# Reading the interface between a minibinder and sigma-24

The target is RNA polymerase subunit sigma-24 from Pseudonocardiaceae, possibly a single domain: MDGDIRQRLVYGDHNALAEVYDSHGATVYAVALCVTGDAAVASEITVNAFVRLWDRPLTFDLSQASLQCWLAMTAHRLAVQWLRQNDPAPGERVAAERPVALAALPDLTRQAIELAYFDGRTYQQIAVELGIPAGTAKARLRAGLRELAAAL

The starting design is a 91-residue minibinder: MSDEEFNALNPVLGRTIGIIYSDDPELEEKIIFKAFKIHRKRINKRKAKALKGADKLSKKDRKKAEKKVGKKIKFNPREYYTILVKLVLEA

Predicted structure:
Amino acid sequence: MDGDIRQRLVYGDHNALAEVYDSHGATVYAVALCVTGDAAVASEITVNAFVRLWDRPLTFDLSQASLQCWLAMTAHRLAVQWLRQNDPAPGERVAAERPVALAALPDLTRQAIELAYFDGRTYQQIAVELGIPAGTAKARLRAGLRELAAAL
Amino acid sequence: MSDEEFNALNPVLGRTIGIIYSDDPELEEKIIFKAFKIHRKRINKRKAKALKGADKLSKKDRKKAEKKVGKKIKFNPREYYTILVKLVLEA
């Protein structure tokens, strides 16, 4: 089944792309939305994932992953890239979004996560801003991730 | 945790993971791929359990059962993300 779709995409069959979108578009969108938290961005990432499939169907390796898996992984990768490249200006998110779970974090781990998310800081920038080693900033982010994961 | 609380928290988790692995994107990709494979295995196992005995049905009825199961048992973002976070913390 996936092999037939791949061959049809290689031959430029637009109906094959439409079939793949109908079958997997919702999953691709769900992954992108899960990572970005932004419906408009998730829609754009979904389109880009299918554009990549259309442009280079041979990069899809059936021996390693199903088509659904490849598309979902592609969406996640694009979403993470978007997060890294499209950080909001400092303060842009301060008034709009503050998940309740953040208030429960220890002060130092909350501070690191808030700098990362609301202020768009890398862990190297967090380290400089707080006057701590980069490894310590990374460890605080992991500790915060651990605390937030326990709330899941 | 409500779906609304999860949806508000999830972008924070996603950005935090991306920042932790900013200097090793190849390792990040391996962990993401592993999380999806684990989640897909669980989904497939649930589908197989739900379709137990479907091989005794006519081709038409089996296809109908598979469609019904596929609507009920599908990708779950919350479960996927829980698996991903666990793998990140173990690495």

The site is mostly helical. Binder helix 1 meets target residues including Y117, Y123 and L145, helix 2 lies against target C69 and H76, and helix 4 reaches target C34 and R142.

Every structure and outcome here is computed by prediction, not measured. Each trial edits the current lead, the best binder so far, and is compared with it.

## Trial 1

Q: Should I prioritize L9F when choosing which binders to make?

A: No, predicted binding falls, so L9 stays. This helix 1 leucine rests against target L148. The phenylalanine cannot be placed reliably, so contacts leave the loss unexplained.

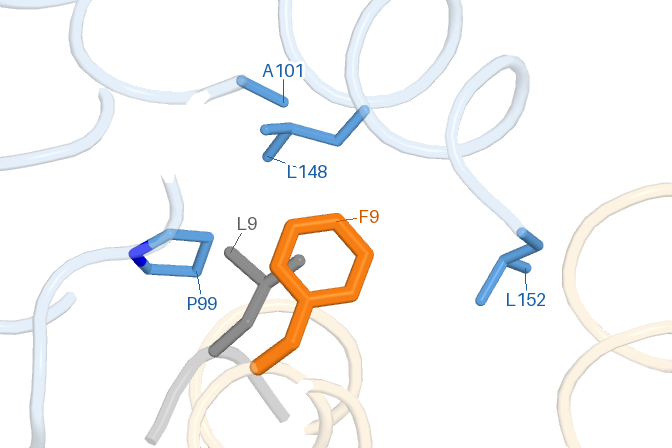
L9F is shown near target L148 and L152, with the old side chain gray, the new one orange and target residues blue. The close-ups each come from a single predicted structure, whose polar contacts are dashed; some don't hold up in repeat predictions, and the text doesn't count them.

## Trial 2

Q: Could you tell me whether I19S is likely to hurt the interaction?

A: No, it is predicted to help greatly, and it joins the current lead. In helix 1, isoleucine touches target A116, T122 and Y123. Serine keeps T122 and hydrogen-bonds to the target backbone at R121 and Y123, although binder D23 loses its salt bridge to target K138. A small polar residue probably suits these accessible backbone groups better than a branched hydrocarbon.

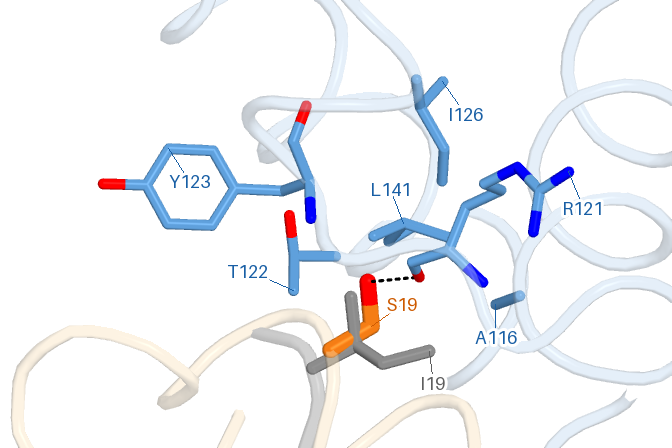
I19S is shown with target R121, T122 and Y123.

## Trial 3

Q: Can you help me understand how T16W affects recognition of the target?

A: Predicted recognition suffers, so T16 stays. This helix 1 threonine nestles among target I113, L141 and L145. Tryptophan also reaches L102, G144 and L148 and hydrogen-bonds to the L141 backbone, but binder I17 loses target L145. The ring may gain its contacts at a neighbour's expense.

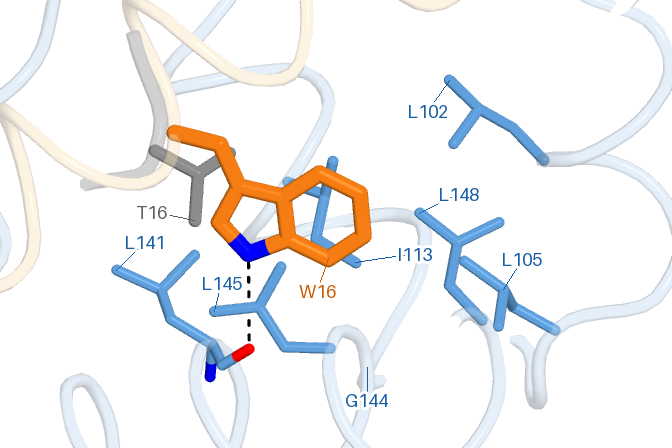
T16W appears among target I113, L141 and L145.

## Trial 4

Q: Does S19Y deserve priority among binders to make?

A: No, predicted binding falls sharply, and S19 stays. Serine hydrogen-bonds to the backbone of target R121 and Y123, whereas tyrosine's placement is uncertain. With isoleucine also far behind serine, the position seems to call for a small residue, and a hydroxyl alone is not enough.

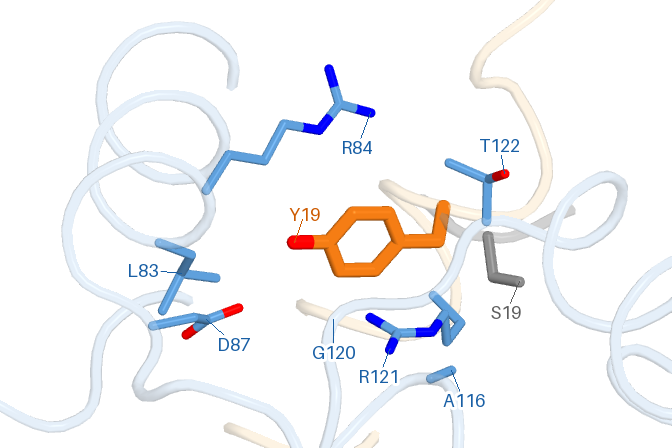
S19Y is drawn beside target A116, R121 and T122.

## Trial 5

Q: Is R40T likely to hurt the interaction?

A: No, the modelled interaction stays about the same, and R40 is kept. In helix 2, arginine hydrogen-bonds to target S66 and touches C69, while threonine bonds to Q68 instead. One polar contact may stand in for another.

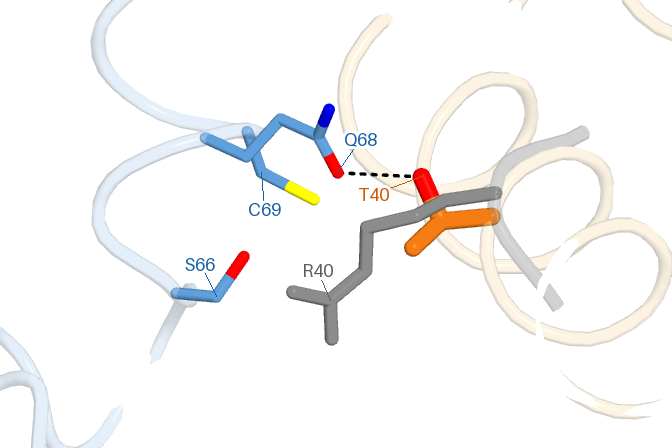
R40T is shown with target S66, Q68 and C69.

## Trial 6

Q: What does M1W+F36W do to recognition?

A: Recognition is predicted to suffer, so neither edit is kept. At the binder's N-terminus, W1 extends methionine's contact with target A151 to A101 and L152, and hydrogen-bonds to the A151 backbone. In helix 2, W36 retains target T27 and A72 but trades Q68 and C69 for V31. Binder E28 also loses its salt bridge to target R84. Either edit, or both, could be responsible.

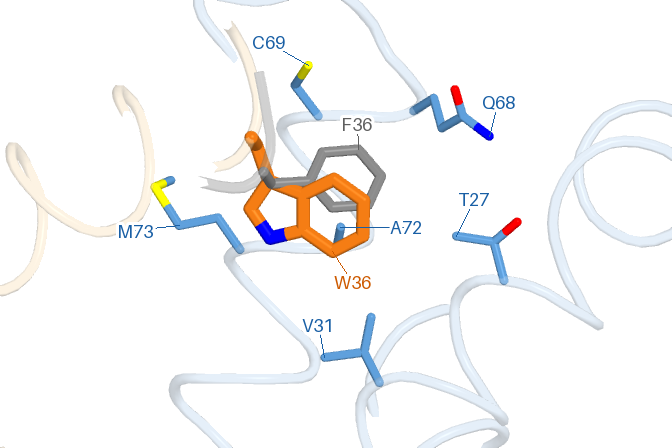
F36W appears near target T27, V31, Q68, C69 and A72.

## Trial 7

Q: Should I prioritize G14N+G18A?

A: Yes, predicted binding rises greatly, and both helix 1 edits enter the current lead. G14 has no steady target contact, whereas asparagine lies against target V35 and hydrogen-bonds to the backbone of C34 and V35. A18 keeps glycine's backbone hydrogen bond to target R84. The new bonds may help, and replacing flexible glycines may steady the helix, but neither edit is tested alone.

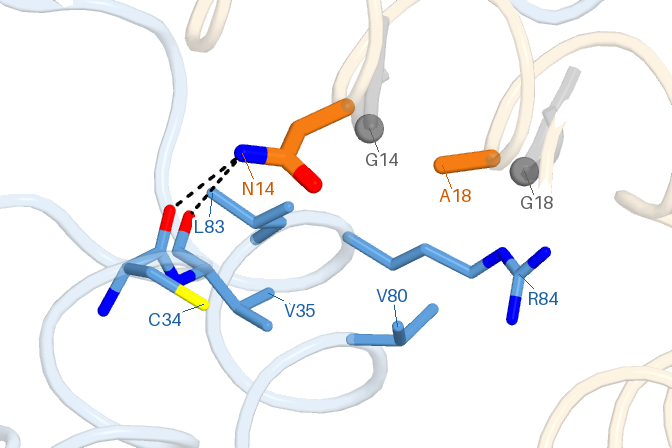
G14N+G18A is shown with target C34, V35 and R84.

## Trial 8

Q: Could you let me know whether R15T is likely to hurt the interaction?

A: Yes, it is predicted to hurt, so R15 stays. From helix 1, arginine hydrogen-bonds to the backbone of target L83 and N86 and leans on L83, P88 and Y117. Threonine still touches L83 and Y117 but loses the rest, probably because it is too short.

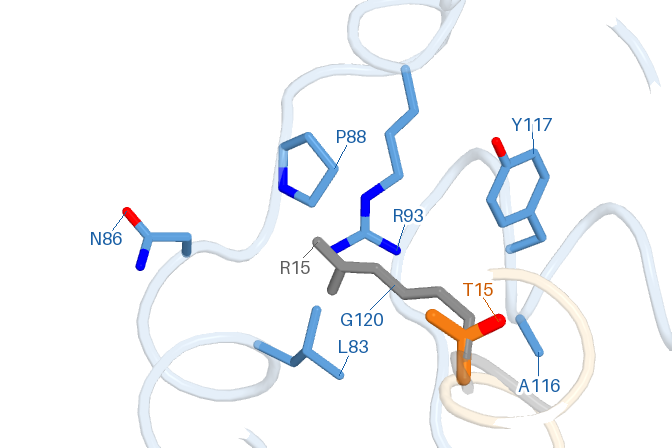
R15T is drawn with target L83, N86, P88 and Y117.

## Trial 9

Q: How does D23I affect recognition of the target?

A: Predicted recognition looks essentially the same, and D23 remains. This loop aspartate touches and hydrogen-bonds to target Y123. Isoleucine gives up the bond but rests against both Y123 and Q124, which may compensate.

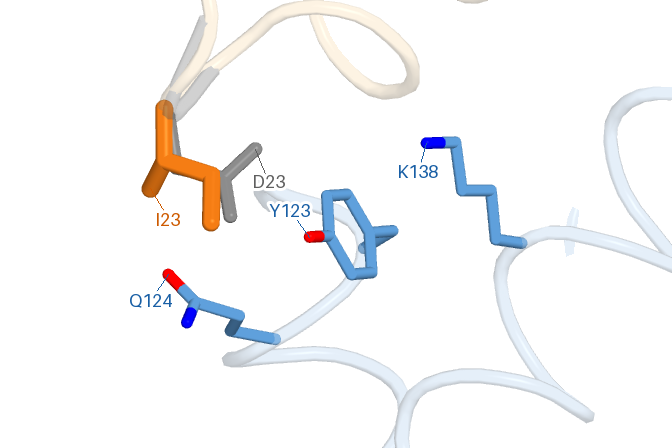
D23I appears beside target Y123, Q124 and K138.

## Trial 10

Q: Is P11Y worth prioritizing?

A: No, computed binding falls, so P11 stays. Both side chains meet target Y117 from helix 1, so the direct contacts do not explain the drop. Contacts shift elsewhere, with binder I32 losing target M73, which may reflect a small change in how the binder sits.

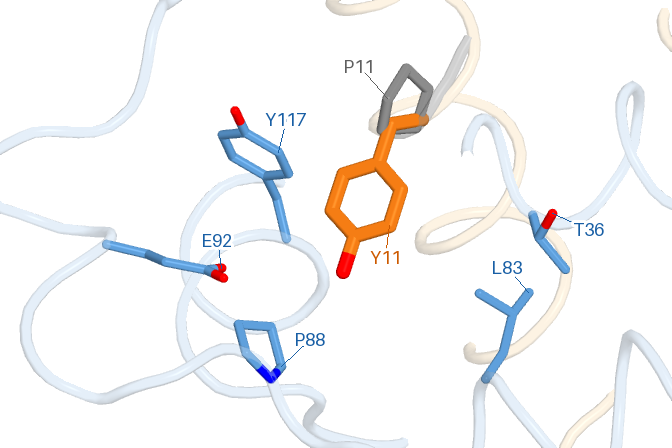
P11Y is shown near target T36, P88 and Y117.

## Trial 11

Q: Would E28D+F33R be likely to hurt the interaction?

A: Yes, it is predicted to hurt badly, and both helix 2 edits are dropped. D28 preserves glutamate's salt bridge to target R84. F33 covers target A65, C69 and M73, while arginine retains only M73. Binder A18 also loses its backbone bond to target R84. A charge on this nonpolar patch is a plausible cause, though the two edits cannot be separated.

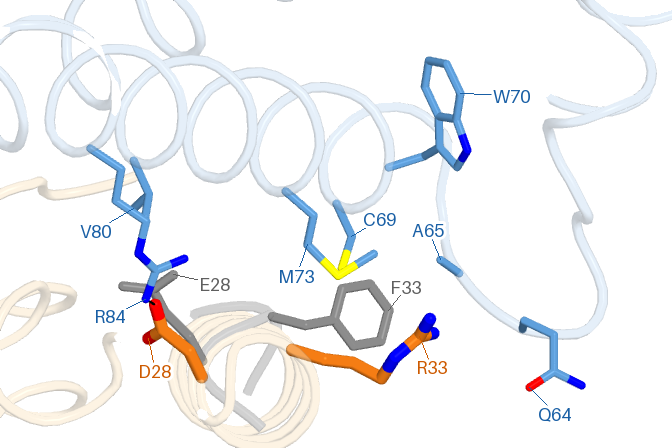
E28D+F33R is drawn with target A65, C69, M73 and R84.

## Trial 12

Q: Can you explain the effect of T16M on recognition?

A: Modelled recognition suffers, and T16 stays. Methionine keeps threonine's contacts with target I113 and L145 but exchanges L141 for G144 and L148. As with tryptophan, binder I17 loses target L145, suggesting that extra bulk here disturbs the surrounding fit.

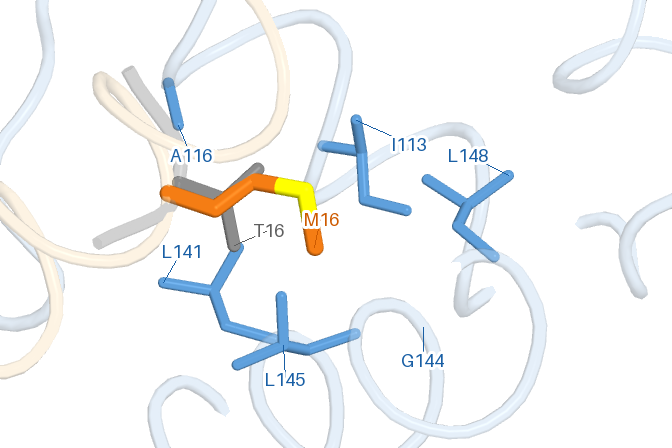
T16M appears among target I113, L141, L145 and L148.

## Trial 13

Q: Should I favor P77A when choosing binders to make?

A: There is no particular reason to, as predicted binding is about unchanged, and P77 remains. In helix 4, proline only grazes target C34. Alanine settles against it, with no evident benefit.

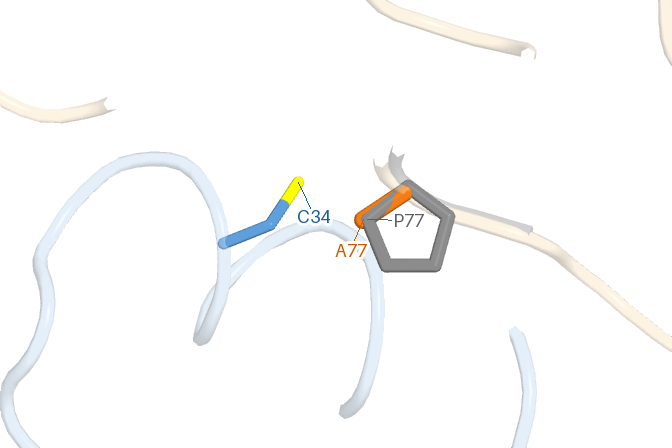
P77A is shown beside target C34.

## Trial 14

Q: Could you tell me whether Y81M is likely to hurt the interaction?

A: No, it is expected to help, and it joins the current lead. Both side chains touch target C34 from helix 4. Elsewhere, binder D23 gains a hydrogen bond to target Q124, while binder N14 loses one to target V35. Flexible methionine may fit more easily than a ring, but the contacts do not settle the reason.

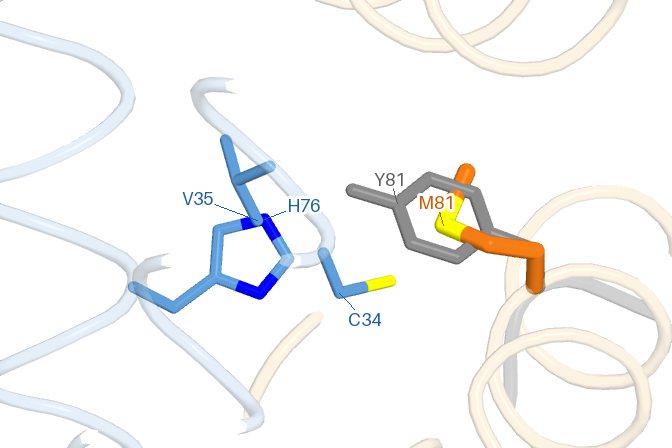
Y81M is drawn with target C34, V35 and H76.

## Trial 15

Q: What effect does Y21I have on recognition?

A: Predicted recognition is much the same, so Y21 stays. This helix 1 tyrosine hydrogen-bonds through its backbone to target R84, which isoleucine only brushes. New contacts elsewhere, including binder L13 against target L145, may offset the loss.

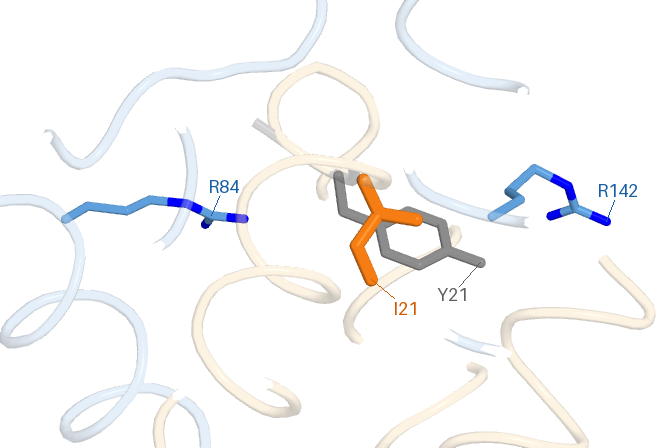
Y21I appears with target R84 and R142.

## What this target wants

The best design overall carries G14N+G18A+I19S+Y81M and is predicted, with a confidently modelled interface, to bind far better than the start: MSDEEFNALNPVLNRTIASIYSDDPELEEKIIFKAFKIHRKRINKRKAKALKGADKLSKKDRKKAEKKVGKKIKFNPREYMTILVKLVLEA

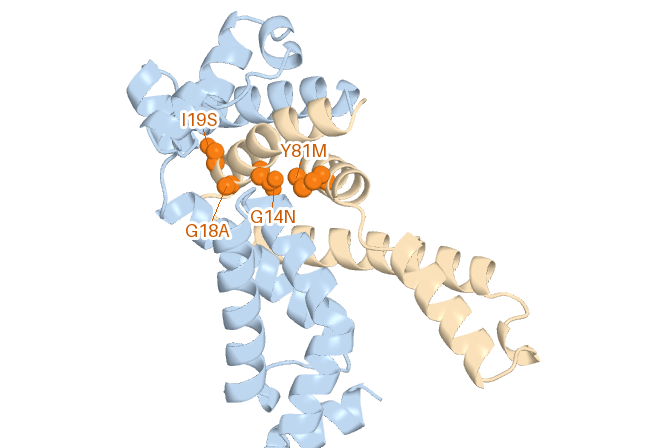
The final complex shows the target in pale blue and the binder in pale orange, with side chains that differ from the start as orange spheres.

The predictions favor a binder helix 1 that hydrogen-bonds to the target backbone through small polar S19, long R15 and N14, the last tested only alongside A18. Compact T16 suits the nonpolar surface around target L141 and L145. In helix 2, the modelled interface rests on aromatic F33 and F36, with acidic E28 and E29 pairing with target arginines. In helix 4, methionine is preferred to tyrosine at binder position 81, against target C34.

Binder positions 21, 23, 40 and 77 each tolerate the one replacement tried. The predictions advise against bulk at 16 and 19, the aromatic edits L9F and P11Y, and the pairs M1W+F36W and E28D+F33R. A side chain that touches more of this target does not necessarily improve predicted binding.